A tryptophan in a helix near the C-terminus marks the binding site on this target, a DCD domain-containing protein from Davidia involucrata. The binder is a nanobody, numbered sequentially rather than by an antibody scheme. All structures and changes in binding come from computation, not measurement.

Target sequence: MFRSRFTIRPKFHPWSTRFSMEYGEEENGIVGRFLEAGAIFMSNIATKSECFKRKLFGLPSAQANFVKHVKAGMLLFLFEFERRELYGVFRACSNGSMNIVPHAFSSSRKQFPAQVRFTLLRDCRPLYEHEFRDAIKNNYFSLKKFNFGLFENQVRKLMWFNFHEF

Starting nanobody: QVQLQESGGGLVQAGGSLRLSCAASGSVSDLATMGWYRQAPGKQRELVAAIRSNGITKYANSVKGRFTISRDNAANTVYLQMNSLKPEDTAVYYCNVKQPLGLFGEVEYWGQGTQVTVSS

Modelled complex:
């Protein structure tokens, strides 16, 4: 039977991005492909307001490596996980780094020190999950959890559904 | 380039039904949004219904419950089932395709139009 092939299984933390070791390929750009075009950041309803007031996205320190690969100029999106809505479109105006605003999100029990500054590129209505799921289908690793790094074709699909109303 | 061919228009009595079809050929994107617009004499062109490549639809309020848009992605064809037709539905119906052009742009294609006339 053909089956003698081995399967490379990705490794991730819950709702975290994939790291280069997760595909078993080192320098073929798999990690770069997840981070070369765009990124999703996350909030709840309360921290979403602070994101927009500060023009700052943040993730927990466990996501520091993912956030540090975000470069100025990349397209960004915000997933609000309580309503499962995706907001866009934003552009990174800093590189991702730790503690850009050290006390940001301090009203939350959880700290979000891995941060990036952004500007609003287009103010679009949020997408419900059934609207964006197909664009990032390959990022899902469970029914409700997905990786936040985006390939170029995924960014194009999200921008198409964010930018182009009926 | 995309070419659009409408069919299915005609004359029908009020309360009747028609089914419009529009076949798209050429370089049709798998992200294309397909739809129908209409223009009555002396009025501006208005959206009737649209369907995204992911199956999500939008309808004008005046046609909700009476019209149904659907698509066959393999044939790049969009359909408009028009039931319970009224004289105010009389218009030229245009097929429309919108699709991405590069990362930030779009391109839009229109059919030649098909006349729908609803007599009282």
């Amino acid at each position: 039977m053909f089956r003698s092939r081995f399967t490379i299984r990705p490794k991730f933390h819950p709702w975290s991005t994939r790291f280069s070791m997760e595909y078993g390929e080192e320098e073929n750009g798999i990690v770069g492909r997840f981070l070369e075009a765009g990124a999703i950041f996350m909030s709840n309803i309360a921290t979403k307001s602070e994101c927009f007031k500060r023009k700052l996205f943040g993730l927990p320190s466990a996501q520091a490596n993912f956030v540090k690969h975000v470069k100025a100029g990349m397209l960004l999106f915000l997933f609000e996980f309580e309503r499962r809505e995706l907001y866009g479109v934003f552009r990174a105006c800093s590189n991702g780094s730790m503690n850009i605003v050290p006390h940001a999100f301090s009203s939350s029990r959880k700290q979000f020190p891995a941060q990036v500054r952004f500007t609003l590129l287009r103010d679009c209505r949020p997408l419900y999950e059934h609207e964006f799921r197909d664009a990032i289908k390959n990022n899902y690793f469970s029914l409700k959890k997905f990786n936040f790094g985006l390939f170029e074709n995924q960014v194009r699909k999200l921008m198409w559904f964010n930018f182009h109303e009926f | 380039q995309v070419q659009l061919q409408e069919s299915g228009g005609g004359l029908v009595q009020a309360g009747g039904s028609l089914r419009l079809s529009c076949a798209a050929s050429g370089s049709v994107s798998d992200l294309a949004t397909m739809g129908w617009y209409r223009q009555a004499p002396g009025k501006q062109r208005e959206l009737v219904a649209a369907i995204r490549s992911n199956g999500i639809t939008k309808y004008a309020n005046s046609v909700k419950g009476r019209f149904t848009i659907s698509r066959d992605n393999a044939a790049n064809t969009v359909y408009l089932q028009m039931n319970s037709l009224k004289p105010e539905d009389t218009a030229v119906y245009y097929c429309n395709v919108k699709q991405p052009l590069g990362l930030f742009g779009e391109v839009e294609y229109w059919g030649q139009g098909t006349q729908v006339t609803v007599s009282s």

The tryptophan, target W160, initially meets binder L31 in CDR1 and P100 and E106 in CDR3. Binder T33, A50, R52, I56 and K58 gather around the target's terminal F166, while L103 and F104 lie against target M159. Every replacement is made in the binder, and each trial is compared with the best design so far, called the reference.

Trial 1 combines L31I, P100M and F104Y, and predicted affinity decreases sharply. In the reference, L31 and P100 both rest on target W160, and F104 covers target M159 and F163. The variant has no reliable pose. Disturbing two neighbours of the tryptophan may be costly, but no single replacement can be blamed.

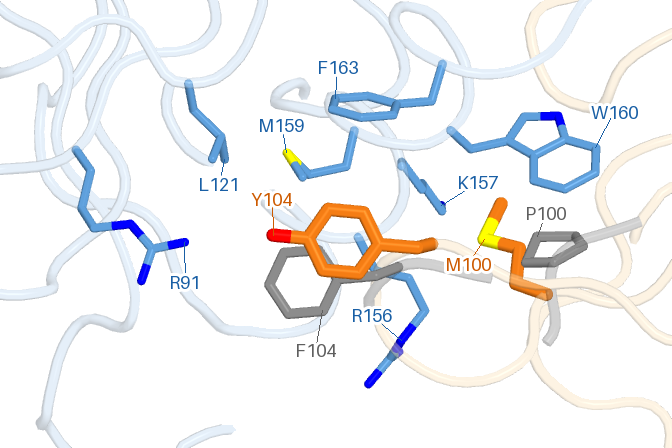
F104Y and P100M near target M159, W160 and F163, with old side chains in gray, new ones in orange and target residues in blue. These views use one predicted model apiece and draw its polar contacts as dashes; the text counts only contacts that most of the models share.

In trial 2, the predicted effect of A32M is stronger binding. Neither alanine nor methionine keeps a steady contact with the target from this CDR1 position, so the contacts do not explain the gain. M32 is carried forward.

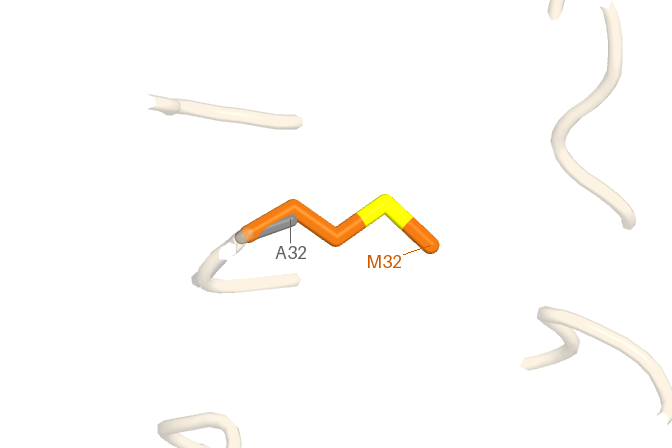
A32M, with the old binder laid onto the new pose and no target residue close enough to draw.

Against the reference, the V107L variant of trial 3 ties on predicted affinity. Neither side chain at this CDR3 position engages the target steadily. Binder K98 gains contact with target W160 without evident benefit, and V107 stays.

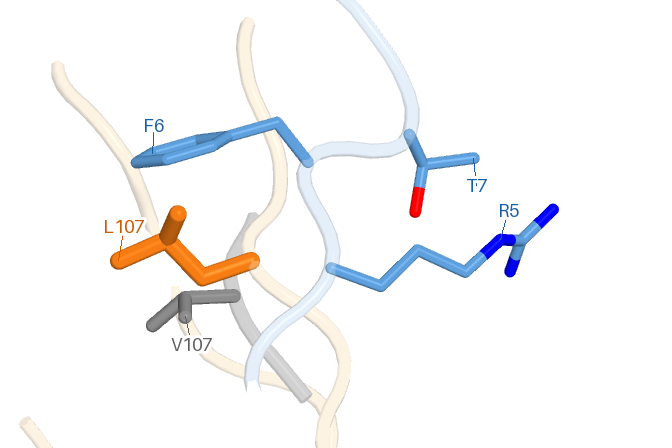
V107L with target R5, F6 and T7.

Following L101S, F104W and E106A in trial 4, predicted affinity is maintained. W104 keeps target M159 and F163 and extends to V89, L121 and R122. A106 still touches target W160 but lacks the glutamate's hydrogen bond to H164, and position 101 has no stable contact either way. Gains and losses may cancel, and the reference is unchanged.

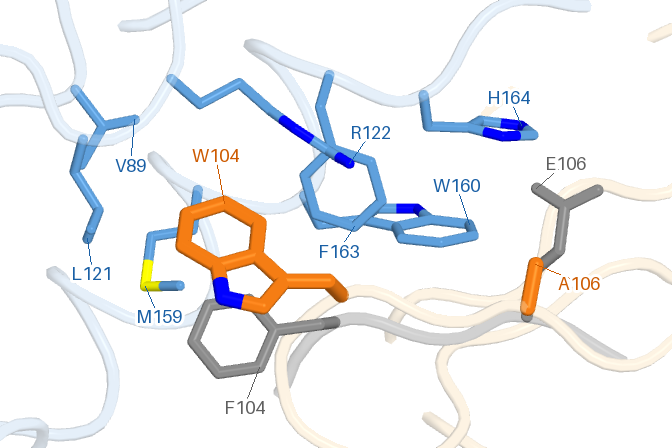
F104W and E106A among target V89, L121, M159, W160, F163 and H164.

Trial 5 introduces A50I, L103F and F104Q, and binding is expected to become much weaker. Beforehand, A50 sits against target F166, L103 grazes R156 and M159, and F104 covers M159 and F163. No dependable pose emerges afterwards. Crowding at 50 or a polar amide on the greasy patch at 104 could each be responsible.

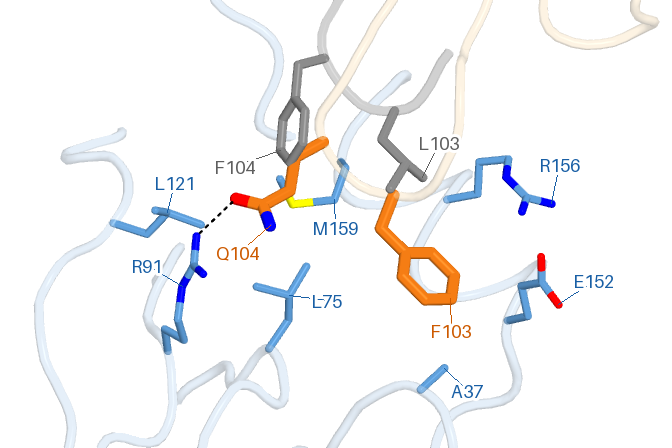
L103F and F104Q near target L75, R91, L121, R156 and M159.

The S53N, P100L and Y109L variant of trial 6 loses heavily on predicted affinity, and its placement is uncertain. Of the original residues, only P100 has a firm contact, with target W160, while S53 just brushes F161. Proline packs well on aromatic rings and stiffens loops, so its removal, shared with trial 1, is a plausible cause.

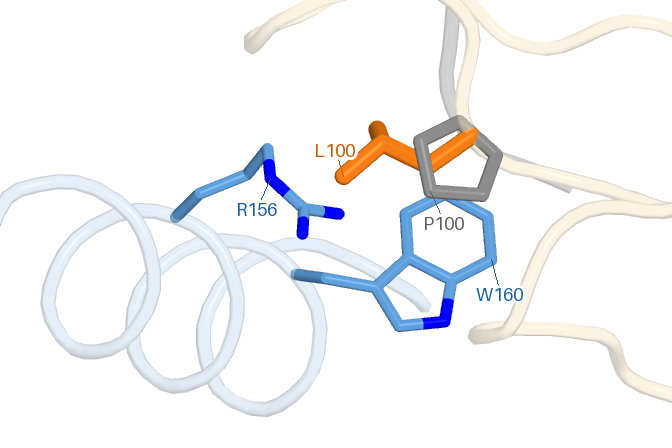
P100L beside target R156 and W160, with the variant laid onto the earlier pose.

With T33N and R52K in trial 7, modelled affinity decreases. Position 33 moves its contact from target F166 to W160. In CDR2, R52 hydrogen-bonds to the target backbone at F161 and H164, whereas K52 keeps only the H164 bond and remains near the like charge of target R125. Arginine's broad guanidinium group probably bridges backbone oxygens better, although N33 may also contribute.

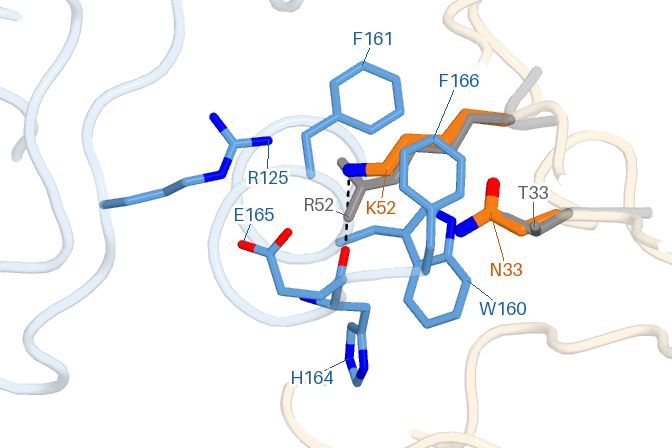
R52K and T33N with target R125, W160, F161, H164 and F166.

In trial 8, the computed effect of L31I, S53T and L103P is far weaker binding. In the reference, L31 lies on target K157 and W160 and makes a backbone hydrogen bond to W160, while S53 and L103 touch the target only lightly. The variant cannot be placed with confidence. Proline might distort CDR3, but the three effects are not separable.

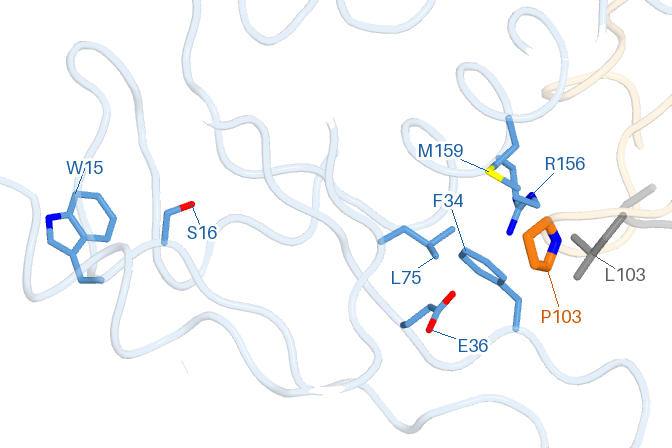
L103P near target F34, L75, R156 and M159.

Against the reference, the F104Y and E106Q variant of trial 9 wins on predicted affinity. Y104 retains target M159 and F163, adds L121 and hydrogen-bonds to R91. Q106 stays on target W160, shedding a negative charge along with the bond to H164. Either replacement could supply the gain, and both are carried forward. F104Y alone is therefore unlikely to explain trial 1.

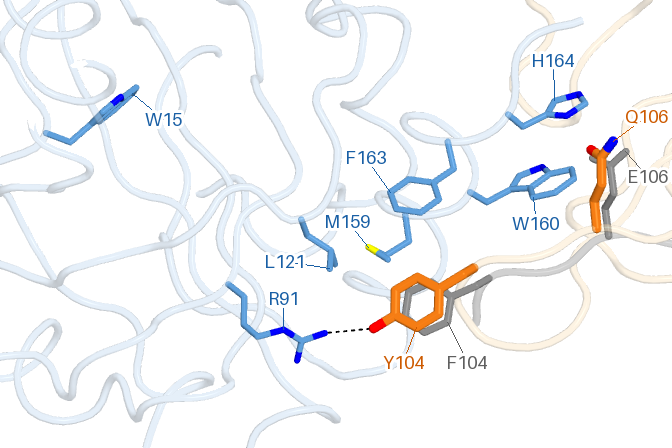
F104Y and E106Q with target R91, L121, M159, W160, F163 and H164.

After A50T, N54D and L103I in trial 10, computed affinity falls steeply, and the pose shifts. N54 hydrogen-bonds to the backbone of target E131 and touches F161, whereas D54 loses both contacts and sits near the acidic D134, which suggests repulsion. T50 leaves target F166, and I103 keeps M159 but not R156. Binder R52 also loses its bonds to the target backbone at W160, F161 and H164.

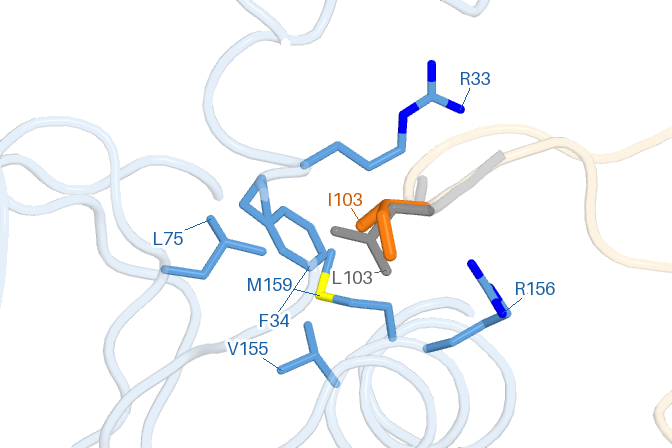
L103I near target L75, V155, R156 and M159, with the old binder laid onto the new pose.

Trial 11 pairs L31I with I51V, and the expected binding is neither stronger nor weaker. I31 withdraws from target K157 and W160, but binder M32 takes over both and adds F161, perhaps compensating. Position 51 only skims target F166 either way. R52 loses two backbone bonds, and Q106 leaves target W160. The pair is not kept, but L31I is evidently tolerable in this background.

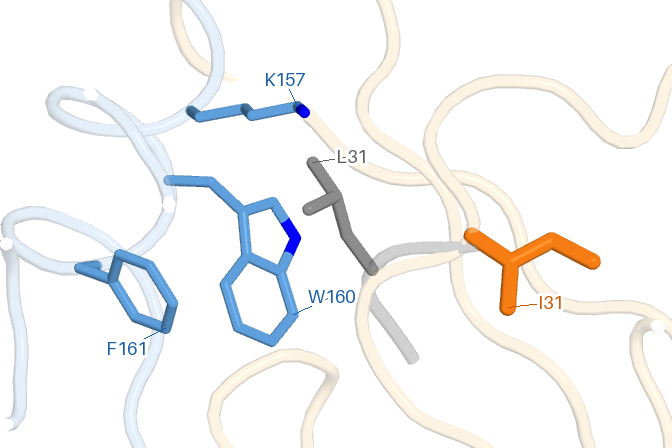
L31I beside target K157, W160 and F161.

The V28T, T33A and L101S variant of trial 12 comes out ahead on predicted affinity, and all three replacements are carried forward. Positions 28 and 101 have no lasting target contact before or after. T33 only grazes target W160 and F166, whereas A33 settles against W160, and M32 displaces L31 on target K157 and W160 while also reaching F161. The smaller alanine may let CDR1 sit closer. A similar handover brings no gain in trial 11, however, and no replacement is tested alone.

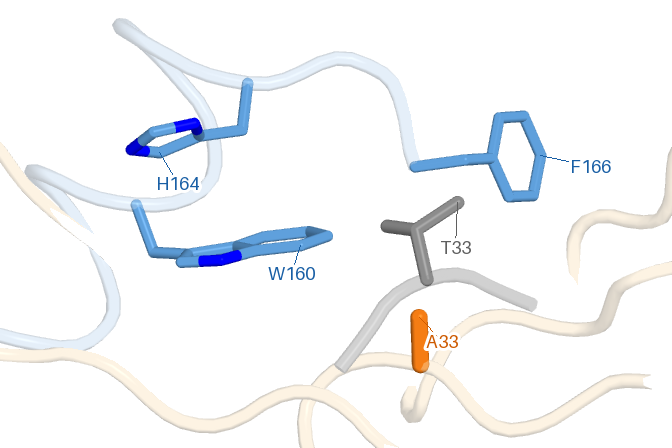
T33A with target W160, H164 and F166.

Following Y104F in trial 13, predicted affinity holds steady. The hydrogen bond to target R91 disappears, but the ring still covers L121, M159 and F163, and the backbone bond to H164 persists. Binder R52 gains contacts with target H164 and E165. The ring appears to matter more than the hydroxyl, which tentatively points to E106Q as the useful change in trial 9. Y104 stays.

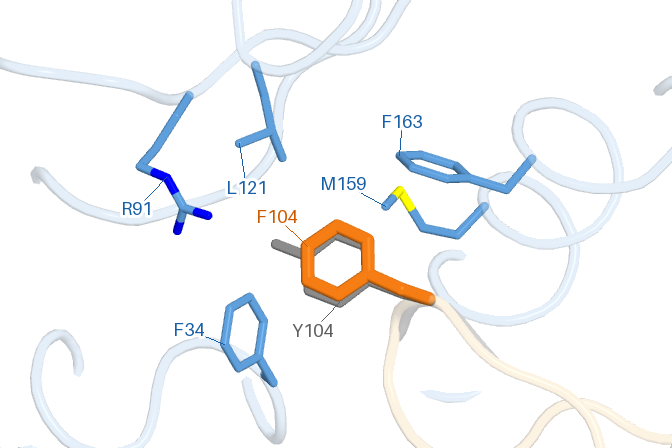
Y104F with target R91, L121, M159 and F163.

In trial 14, the predicted effect of Q106L is weaker binding. In this reference, Q106 hydrogen-bonds to target W160 and rests on H164. Leucine touches both but cannot form the bond, so a polar amide seems better suited here. Elsewhere, binder A33 loses target W160 and N54 loses its packing on E131. New contacts, including a salt bridge from binder D30 to target R156, apparently do not compensate.

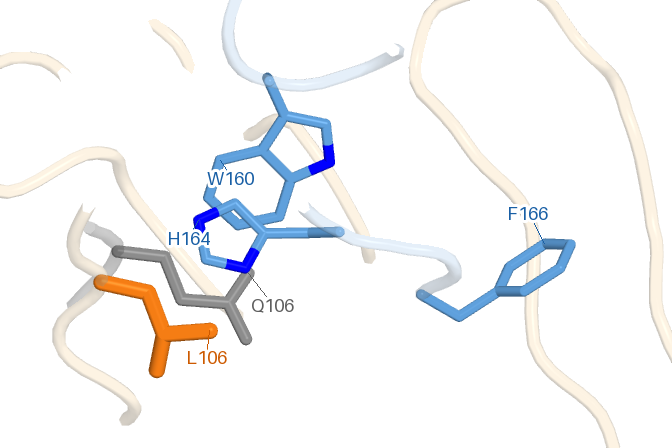
Q106L with target W160, H164 and F166.

Against the reference, the M32G, S101P and G105S variant of trial 15 loses badly on predicted affinity and has no trustworthy pose. Glycine removes the side chain that spans target K157, W160 and F161. S101 and G105 make little or no contact, but replacing them could also restrict the shape of CDR3.

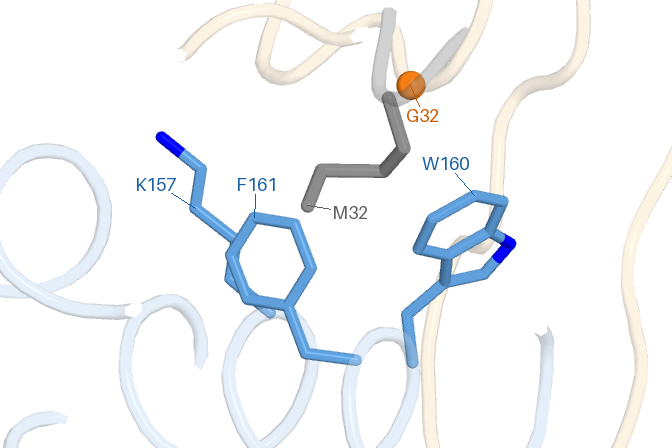
M32G near target K157, W160 and F161, with the variant laid onto the earlier pose.

With N54Y, L103R and Y104R in trial 16, modelled affinity drops markedly, and the binding geometry is unresolved. The reference has N54 bonded to the backbone of target E131, L103 on L75, and Y104 on L121, M159 and F163. Two arginines probably suit this hydrophobic patch poorly, especially beside target R91, and the bulk of Y54 may add to the loss.

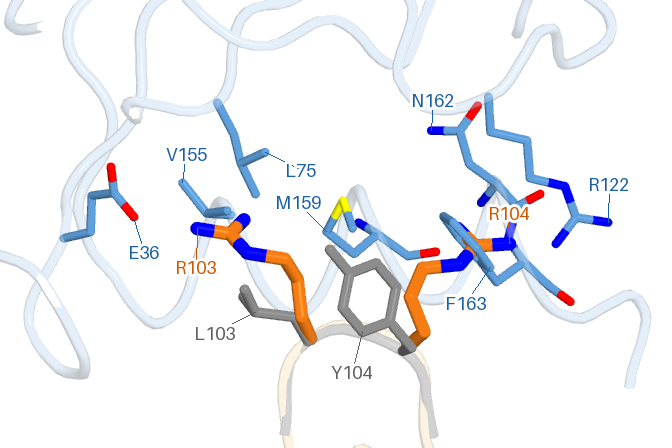
Y104R and L103R near target L75, R122, M159 and F163, with the variant laid onto the earlier pose.

Trial 17 makes S29P, M32Q and K98R, and binding is expected to weaken greatly. In the reference, S29 skims target K157, M32 covers K157, W160 and F161, and K98 hydrogen-bonds to the backbone of F166. No credible pose remains. Losing methionine, as in trial 15, is a reasonable suspect, though proline in CDR1 or a larger residue at 98 could matter too.

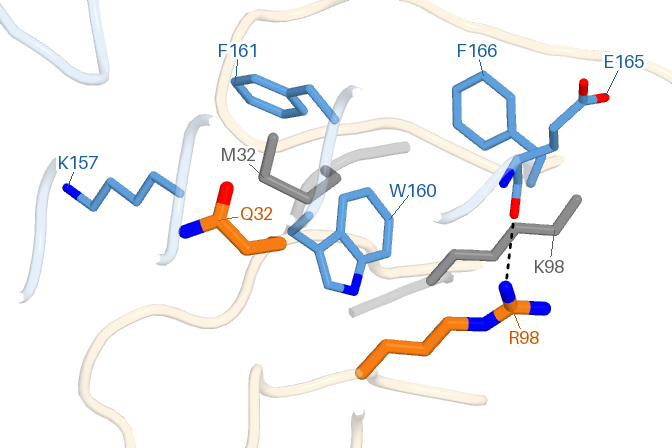
M32Q and K98R with target K157, W160, F161, E165 and F166.

The best design overall is that of trial 12, carrying V28T, A32M, T33A, L101S, F104Y and E106Q. Its predicted binding is far better than that of the starting nanobody, and its interface is modelled with moderate confidence.

Final nanobody: QVQLQESGGGLVQAGGSLRLSCAASGSTSDLMAMGWYRQAPGKQRELVAAIRSNGITKYANSVKGRFTISRDNAANTVYLQMNSLKPEDTAVYYCNVKQPSGLYGQVEYWGQGTQVTVSS

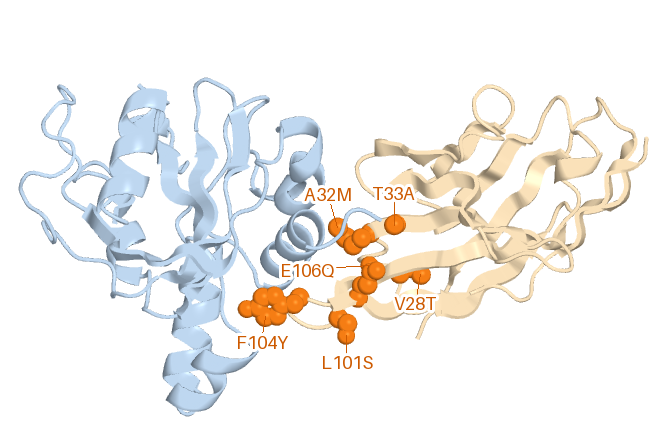
The final complex, with the target in pale blue, the binder in pale orange and side chains that differ from the start as orange spheres.

For this target, the predictions favor surrounding W160 with binder side chains: methionine at 32, a small residue at 33, proline at 100 and a neutral, hydrogen-bonding glutamine at 106. Target L121, M159 and F163 suit an aromatic ring at binder position 104, where the hydroxyl appears optional, with L103 alongside on target L75. Around target F166, the favored design keeps a small A50, with R52 and K98 bonding to the target's terminal backbone, and a neutral N54 bonds to the backbone of target E131.

The predictions disfavor leucine at 106 most directly. They also caution against replacing M32, R52 or P100, enlarging A50, placing an acid at 54 near target D134, or putting a charged or polar non-aromatic residue at 104. These cautions are less certain, because each rests on variants with several replacements.